Biochemist: The target is 4'-phosphopantetheinyl transferase from Paludibacter.

Target sequence: MPKSYSILTEDIRLLVWDLTESIDELKKQLVLFNERELKNIVSEKRKREFLGVRVAMKKLLGKEVSIEHDSDGKPYLSDNCYQISISHSKNWIAVIAHPTCSIGVDIECPSDKIQKIYTRFLSPGEQKDLSGGRDISQLQLAWSVKEALYKIIGKEAVDFANQLRIFPFETKPSGKIMAQHVPTKKLYQLHFIQNSAYTLAYCVD

Starting antibody Fv, numbered sequentially along each chain: VH: EVQLVESGGGLVQPGGSLRLSCAASGFTFSNYAMHWVRQATGKGLEWVSGITSSGKTDYPDSVKGRFTISRENAKNSLYLQMNSLRAGDTAVYYCARYNEGNRPGLDPFGVWGQGTTVTVSS VL: DIQMTQSPSTLSASVGDRVTITCRASQSIDDFFAWYQQKPGKAPKLLIYKDGNLASGVPSRFSGSGSGTEFTLTISSLQPDDFATYYCKQDLDGETFGQGTKVEIK

Co-folded model of the target and the binder:
Amino acid sequence: MPKSYSILTEDIRLLVWDLTESIDELKKQLVLFNERELKNIVSEKRKREFLGVRVAMKKLLGKEVSIEHDSDGKPYLSDNCYQISISHSKNWIAVIAHPTCSIGVDIECPSDKIQKIYTRFLSPGEQKDLSGGRDISQLQLAWSVKEALYKIIGKEAVDFANQLRIFPFETKPSGKIMAQHVPTKKLYQLHFIQNSAYTLAYCVD
Amino acid sequence: EVQLVESGGGLVQPGGSLRLSCAASGFTFSNYAMHWVRQATGKGLEWVSGITSSGKTDYPDSVKGRFTISRENAKNSLYLQMNSLRAGDTAVYYCARYNEGNRPGLDPFGVWGQGTTVTVSS
Amino acid sequence: DIQMTQSPSTLSASVGDRVTITCRASQSIDDFFAWYQQKPGKAPKLLIYKDGNLASGVPSRFSGSGSGTEFTLTISSLQPDDFATYYCKQDLDGETFGQGTKVEIK
Repeated sequence: MPKSYSILTEDIRLLVWDLTESIDELKKQLVLFNERELKNIVSEKRKREFLGVRVAMKKLLGKEVSIEHDSDGKPYLSDNCYQISISHSKNWIAVIAHPTCSIGVDIECPSDKIQKIYTRFLSPGEQKDLSGGRDISQLQLAWSVKEALYKIIGKEAVDFANQLRIFPFETKPSGKIMAQHVPTKKLYQLHFIQNSAYTLAYCVD
Repeated sequence: EVQLVESGGGLVQPGGSLRLSCAASGFTFSNYAMHWVRQATGKGLEWVSGITSSGKTDYPDSVKGRFTISRENAKNSLYLQMNSLRAGDTAVYYCARYNEGNRPGLDPFGVWGQGTTVTVSS
Repeated sequence: DIQMTQSPSTLSASVGDRVTITCRASQSIDDFFAWYQQKPGKAPKLLIYKDGNLASGVPSRFSGSGSGTEFTLTISSLQPDDFATYYCKQDLDGETFGQGTKVEIK
């Protein structure tokens, strides 16, 4: 099972996973999954994601866990041993855990369509800071940063253009980005990795 | 409970004007982009306007220049001012908000009102 | 101008049947896509969005697949509550609905 990136410390645990396995291969790695829940999933893609997320989380934490969802659809562990965040795009899965801190992760495959939609999630000032929307890599990174922050902040950040501000950053394969939740003025530091296959952003708060 | 309630529909002559209202409750209205969608009898759905939380507006060509979307965040209210009405504007008009927990302007309409009927006829 | 074309326009089915509805976009829209259900006299209801994500409260018998230009809604075992009209929608460039597919009792 190929992994693209990982962090395994006492605090942050992060895994980026290339989901290439069949449903049967993924099932062999799990004992705790609910057969009734899996049977109710019609889509083959969603079955693989359901299992793949659980396999990735097992490898991340060193033990198999039960993943549940709250009324808003946000994932959590039934034993609450860790705070978690999960993201997937096409075949890529990202899972992150922290014993106590709030966390968010986003992974996105490249898409030219970001150029059509960037004004929906960037303020005019941010658009100017990000080359007027000409740099697709910057737009995709800004998008993933705001998605990761939304997973931490929630409904107080639903207006990405006006409620989340990204400060200027250098285009690099990896690095840090500063952002602000505008209504509260709270600052966040995000980490990122950007390569030809995906853009990854995560935040620990 | 999240709710959207439209009002202001009615019968109007061609060339006339009408103002629709949508009262929102159960969520922080000022945080959400809002939309109007219409449906003529026996026909499909047609998006007719959107407004961001900051007041930026957008329209399809079919209504641009005739319809004006606006919002009053202090009153949790969305409006659609319709001018130069035509028979083709006859429809049920729905107020819509994007899905709960989704990104502004990037996710589908998850919350809908019950609609208000506009009839443009002589 | 992104056009959304649904097929079939009408289908007849019995409770328990597997139902498949297709929507084609005139150009690639990635996953900027959703499925809606509408019953007579009622507002539309969001069913599925993006990469087949189920909206809150939607039964697992509903599934969506596809990306780019071809999208499919599947109901694995049709229930009485599922007789309705179904619409697809793109939101990459403006908002455009398909013409609708009516699912009727056989």

Structural biologist: Every structure and binding effect here is computed, not measured.

Biochemist: The first mutant combines heavy-chain H:N31->I and H:K56->I. In CDR-H1, H:N31 hydrogen-bonds to the target's Q163, while H:K56 in CDR-H2 grazes T119. Should we expect a downgrade?

Structural biologist: No, a predicted upgrade, making this the incumbent. H:I31 brushes V158, D159 and Q163, and H:I56 brushes T119. Elsewhere, H:E100 loses its salt bridge to K155 and H:G105 its backbone hydrogen bond to R120, so the contacts don't explain the gain.

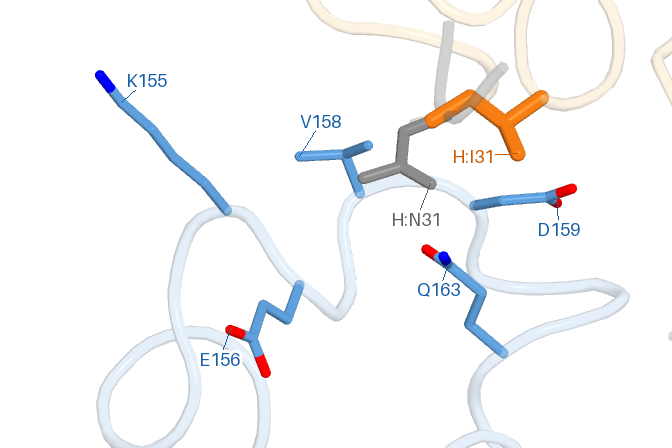
H:N31->I near V158, D159 and Q163, with the old side chain gray, the new orange and target residues blue. Only one of the repeated predictions is pictured each time, with dashes for its possible hydrogen bonds; the discussion ignores those that don't recur across predictions.

Biochemist: In CDR-H2, H:S53 hydrogen-bonds to D159 and N162, and H:S54 to N162. What's the likely effect of H:S53->V with H:S54->F?

Structural biologist: Likely a large loss in binding. No reliable complex emerges. Both hydroxyls disappear, probably leaving those polar target residues without partners.

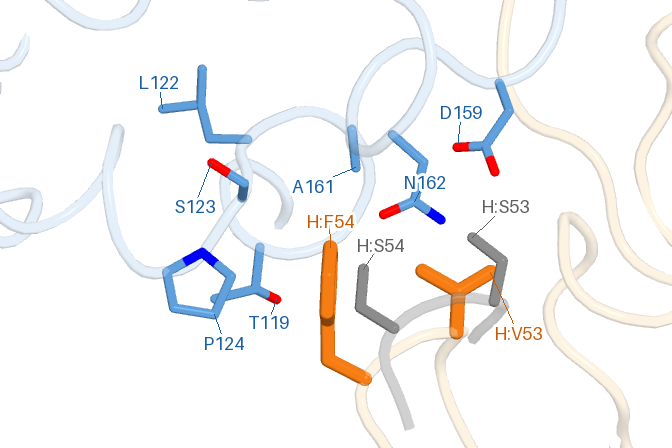
H:S53->V and H:S54->F near D159, A161 and N162.

Biochemist: H:I31 skims V158, D159 and Q163. In CDR-H3, H:Y98 grazes R120 and H:N102 hydrogen-bonds to its backbone. What are H:I31->V, H:Y98->E and H:N102->K likely to do to binding?

Structural biologist: Likely diminish it greatly. The binder's placement becomes uncertain. Two new charges in CDR-H3 may be hard to accommodate, though no mutation is tested alone.

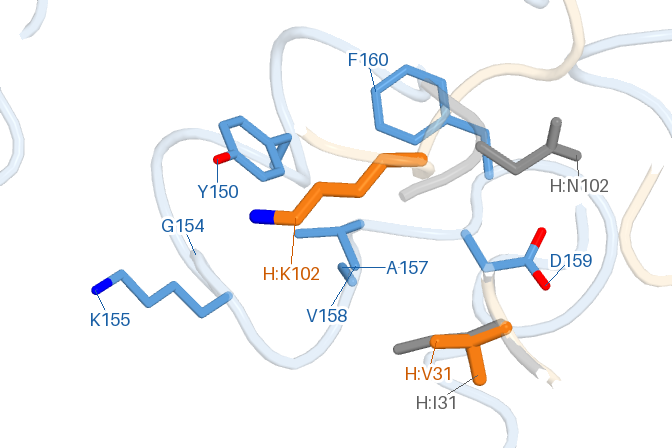
H:N102->K and H:I31->V overlaid on the incumbent's pose, near Y150, K155 and V158.

Biochemist: H:S54 hydrogen-bonds to N162, and H:E100 in CDR-H3 now just brushes Y150 and V158. Do H:S54->T and H:E100->L make a weaker binder?

Structural biologist: No, a stronger one in the prediction, and both carry forward. The pose shifts: H:T54 meets P124, and H:L100 rests against R120 and W143. H:L106 gains Y150 and V158, and light-chain L:D51 gains a salt bridge to R46. Leucine plausibly suits the tryptophan ring and arginine's aliphatic stem.

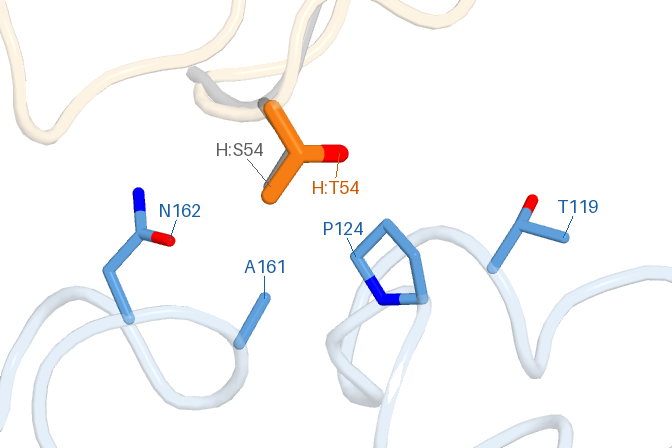
H:S54->T near T119, P124 and N162.

Biochemist: H:L106 in CDR-H3 lies against Y150 and V158. L:D30 in CDR-L1 hydrogen-bonds to S111 and contacts K113. After H:L106->F and L:D30->S, should the binder attach better?

Structural biologist: No, it is predicted to attach far less well, with no convincing pose. The ring may crowd its site, and serine removes a negative charge beside K113.

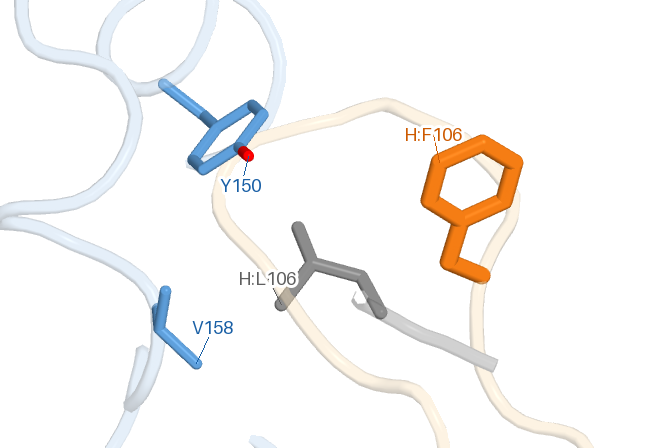
H:L106->F overlaid on the incumbent's pose, beside Y150 and V158.

Biochemist: H:A33 in CDR-H1 has no steady target contact, while H:L100 touches R120 and W143. Is H:A33->G with H:L100->E better, worse or a tie?

Structural biologist: Much worse, by prediction. The complex cannot be modelled with confidence. Glutamate probably sacrifices the nonpolar packing, and glycine may loosen CDR-H1.

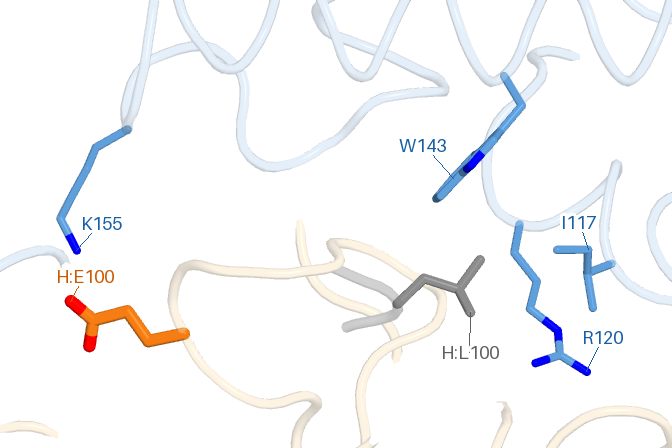
H:L100->E overlaid on the incumbent's pose, near I117, R120 and W143.

Biochemist: H:I31 now sits against V158 and D159, H:I56 against T119, and H:N99 in CDR-H3 grazes V158. Would H:I31->N, H:I56->K and H:N99->E be a downgrade?

Structural biologist: Yes, a large predicted downgrade. H:N31 touches V158 and regains its Q163 hydrogen bond, but H:K56 only skims T119 and H:E99 finds no steady partner. H:L106 loses V158, and L:D51 its bridge to R46. One hydrogen bond apparently cannot offset those losses.

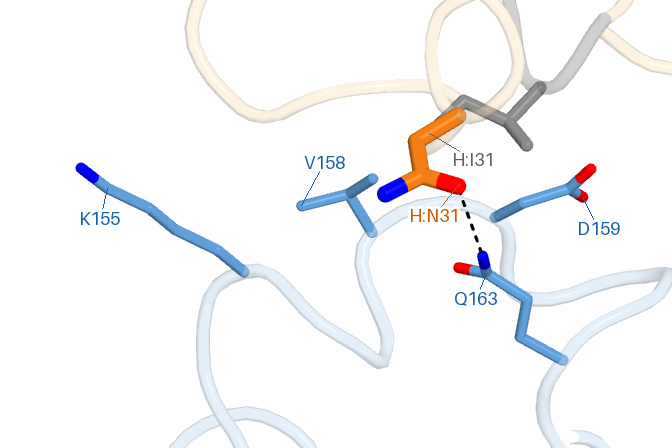
H:I31->N near V158, D159 and Q163.

Biochemist: H:Y98 now hydrogen-bonds to R120, H:L100 contacts R120 and W143, and H:L106 contacts Y150 and V158. What's the likely effect of H:Y98->D, H:L100->E and H:L106->I?

Structural biologist: Likely a heavy loss in binding, with no trustworthy pose. Two acids might seem good company for R120, but they strip away aromatic and aliphatic surface that probably matters more.

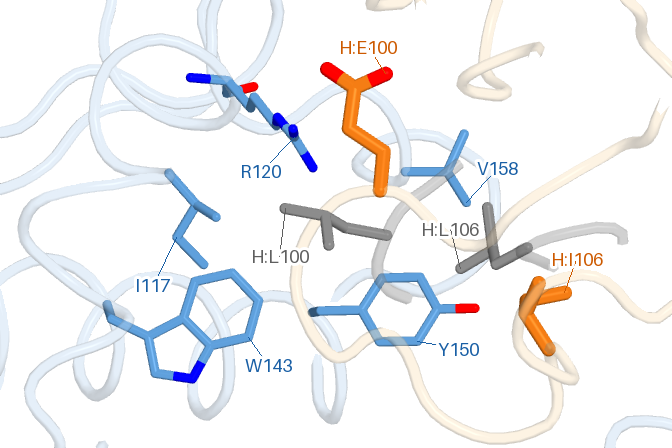
H:L100->E and H:L106->I near R120, W143, Y150 and V158.

Biochemist: H:N99 only brushes V158, as L:S28 in CDR-L1 does K113. What are H:N99->G and L:S28->T likely to do to binding?

Structural biologist: Likely diminish it sharply. The model finds no dependable placement. Such faint contacts don't explain that, though glycine might make CDR-H3 too flexible.

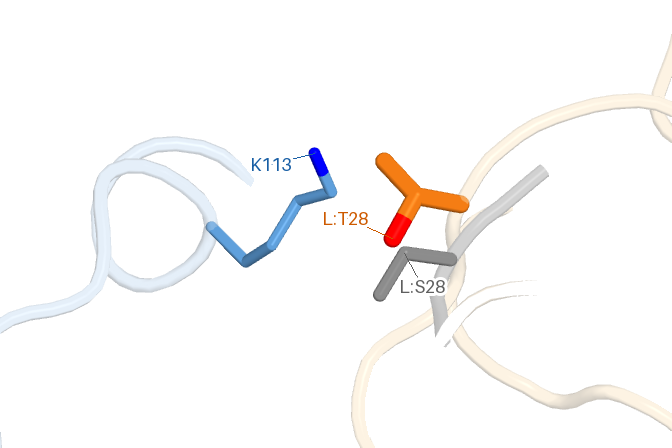
L:S28->T beside K113.

Biochemist: H:T54 rests against P124, and L:F32 in CDR-L1 against I117. Do H:T54->M and L:F32->Y weaken binding?

Structural biologist: Yes, it is predicted to be far weaker, and the pose is unresolved. Methionine's length or tyrosine's added hydroxyl may fit poorly; this pair cannot tell us which.

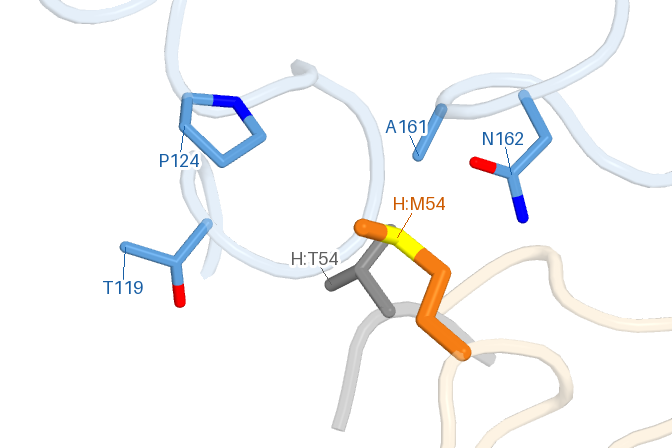
H:T54->M near T119, P124 and N162.

Biochemist: H:S53 hydrogen-bonds to D159 and N162. In CDR-H3, H:R103 touches Y150, and H:L106 touches Y150 and V158. After H:S53->T, H:R103->A and H:L106->I, should the binder attach better?

Structural biologist: Yes, it is predicted to attach better, and becomes the incumbent. H:T53 keeps both hydrogen bonds, adding packing with D159 and a backbone hydrogen bond to N162. H:A103 and H:I106 both retain Y150, and H:L100 gains I117. Threonine's methyl may improve the fit, and arginine's length seems dispensable, but credit belongs to the trio.

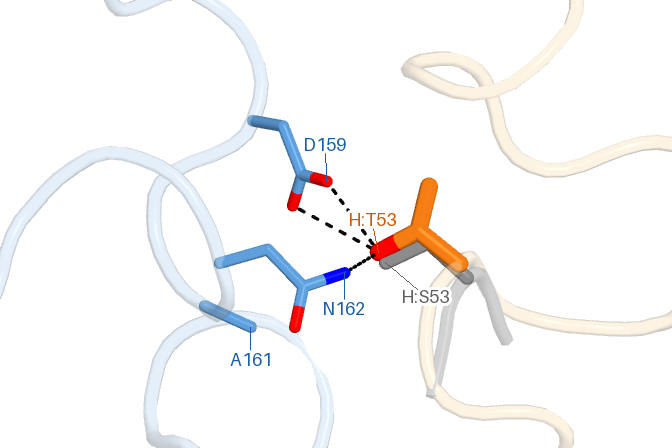
H:S53->T beside D159, A161 and N162.

Biochemist: H:I31 contacts V158, D159 and Q163, H:T53 holds D159 and N162, and L:D91 in CDR-L3 has a backbone hydrogen bond with R120. How would you tag H:I31->L, H:T53->S and L:D91->N: better, worse or tie?

Structural biologist: Worse, as computed. H:L31 and L:N91 keep the same partners, but H:S53 gives up the D159 packing and the backbone bond to N162. That may explain it, as may the lost charge near R120.

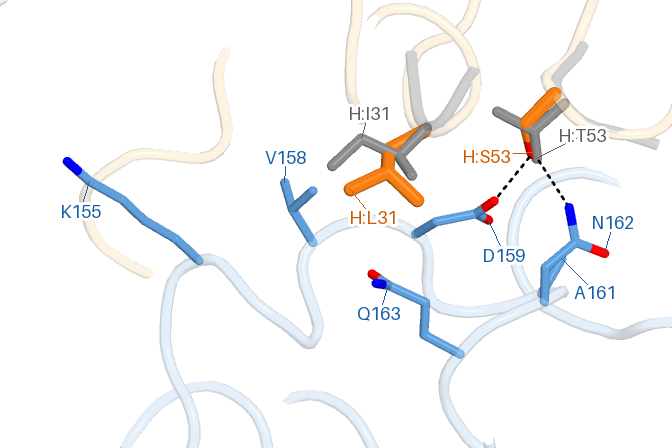
H:I31->L and H:T53->S near V158, D159, N162 and Q163.

Biochemist: H:I106 touches Y150, and L:D30 engages S111 and K113. L:D51 in CDR-L2 forms salt bridges with K45 and R46 and a backbone hydrogen bond with R46, though it lies near the like-charged E49. Are H:I106->V, L:D30->N and L:D51->P a downgrade?

Structural biologist: Yes, a steep predicted downgrade, without a credible complex. Removing two acids that face basic residues probably hurts, and proline may distort CDR-L2.

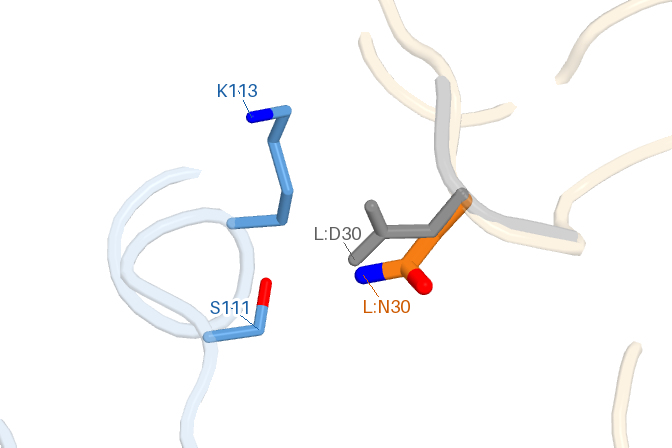
L:D30->N overlaid on the incumbent's pose, beside S111 and K113.

Biochemist: H:I56 lies against T119, H:G105 in CDR-H3 grazes D72 and Y150, and L:F32 contacts I117. What's the likely effect of H:I56->V, H:G105->S and L:F32->Y?

Structural biologist: Likely a loss in binding. H:S105 gains a hydrogen bond to Y150 and L:Y32 keeps I117, but H:V56 slips off T119 and H:L100 loses I117. Again, lost packing seems to outweigh a new hydrogen bond.

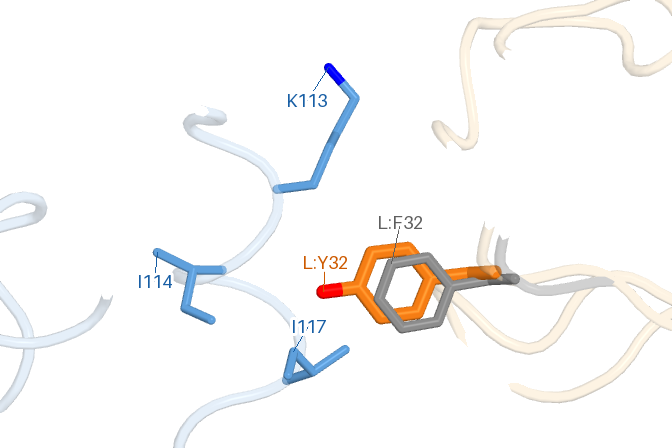
L:F32->Y near K113, I114 and I117.

Biochemist: H:L100 nestles among I117, R120 and W143, and L:D91 has its backbone bond with R120. What are H:L100->E and L:D91->N likely to do to binding?

Structural biologist: Likely diminish it. L:N91 keeps the bond, but H:E100 merely brushes K155. CDR-H3 picks up contacts with F160 and W143, while losing the H:Y98 bond to R120, the H:N102 bond to E147 and the H:A103 contact with Y150. Leucine probably anchors this loop, although L:D91->N may contribute.

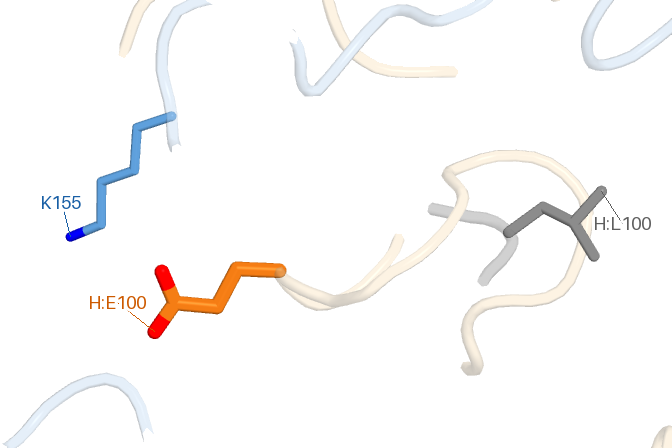
H:L100->E near K155, with the incumbent overlaid on the mutant's pose.

Biochemist: H:N99 now rests against V158, and H:N102 makes a backbone hydrogen bond with E147. Do H:N99->F and H:N102->D make a weaker binder?

Structural biologist: Yes, far weaker in the prediction, with no well-defined pose. Aspartate may be repelled by E147, and phenylalanine may be too bulky.

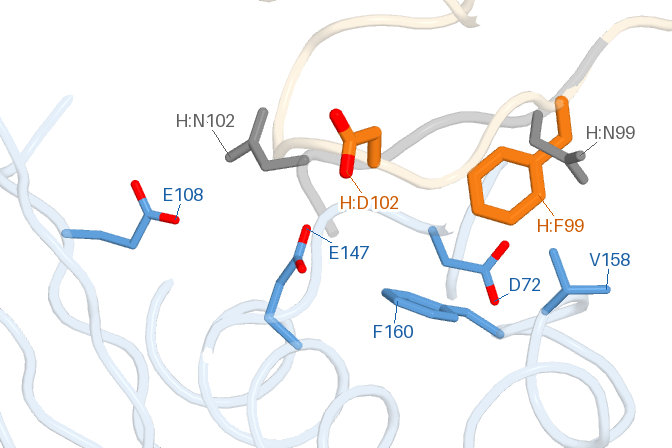
H:N99->F and H:N102->D overlaid on the incumbent's pose, near E147, V158 and F160.

Biochemist: Which design comes out best overall?

Structural biologist: The incumbent carrying H:N31->I, H:S53->T, H:S54->T, H:K56->I, H:E100->L, H:R103->A and H:L106->I, with its light chain unchanged. Its modelled interface is confident, and it is predicted to bind far better than the start.

Final sequence: VH: EVQLVESGGGLVQPGGSLRLSCAASGFTFSIYAMHWVRQATGKGLEWVSGITTTGITDYPDSVKGRFTISRENAKNSLYLQMNSLRAGDTAVYYCARYNLGNAPGIDPFGVWGQGTTVTVSS VL: DIQMTQSPSTLSASVGDRVTITCRASQSIDDFFAWYQQKPGKAPKLLIYKDGNLASGVPSRFSGSGSGTEFTLTISSLQPDDFATYYCKQDLDGETFGQGTKVEIK

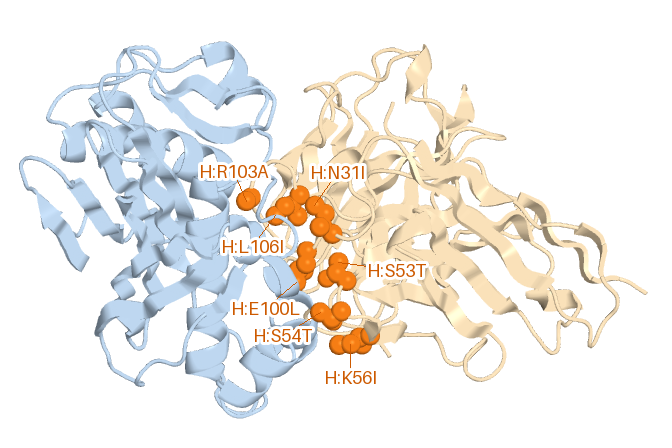
The final complex, with the target pale blue, the binder pale orange and mutated side chains as orange spheres.

Biochemist: What does this target want from a binder?

Structural biologist: The predictions favor aliphatic side chains on the heavy chain: H:L100 among the helical I117, R120 and W143, H:I31 by V158, H:I56 on T119, and H:A103 and H:I106 against Y150. They also favor a small hydroxyl-bearing residue, H:T53, at D159 and N162, with H:Y98 bonding to R120 and neutral H:N102 by E147. On the light chain, they favor keeping L:F32 on I117 and the acids facing basic residues: L:D30 by K113, L:D51 with K45 and R46, and L:D93 with K116.

They disfavor new charges in CDR-H3, bulky replacements at H:54, H:99 or H:106, and trading packing for a lone hydrogen bond. Since the mutations all come in groups, each single-position preference remains an inference.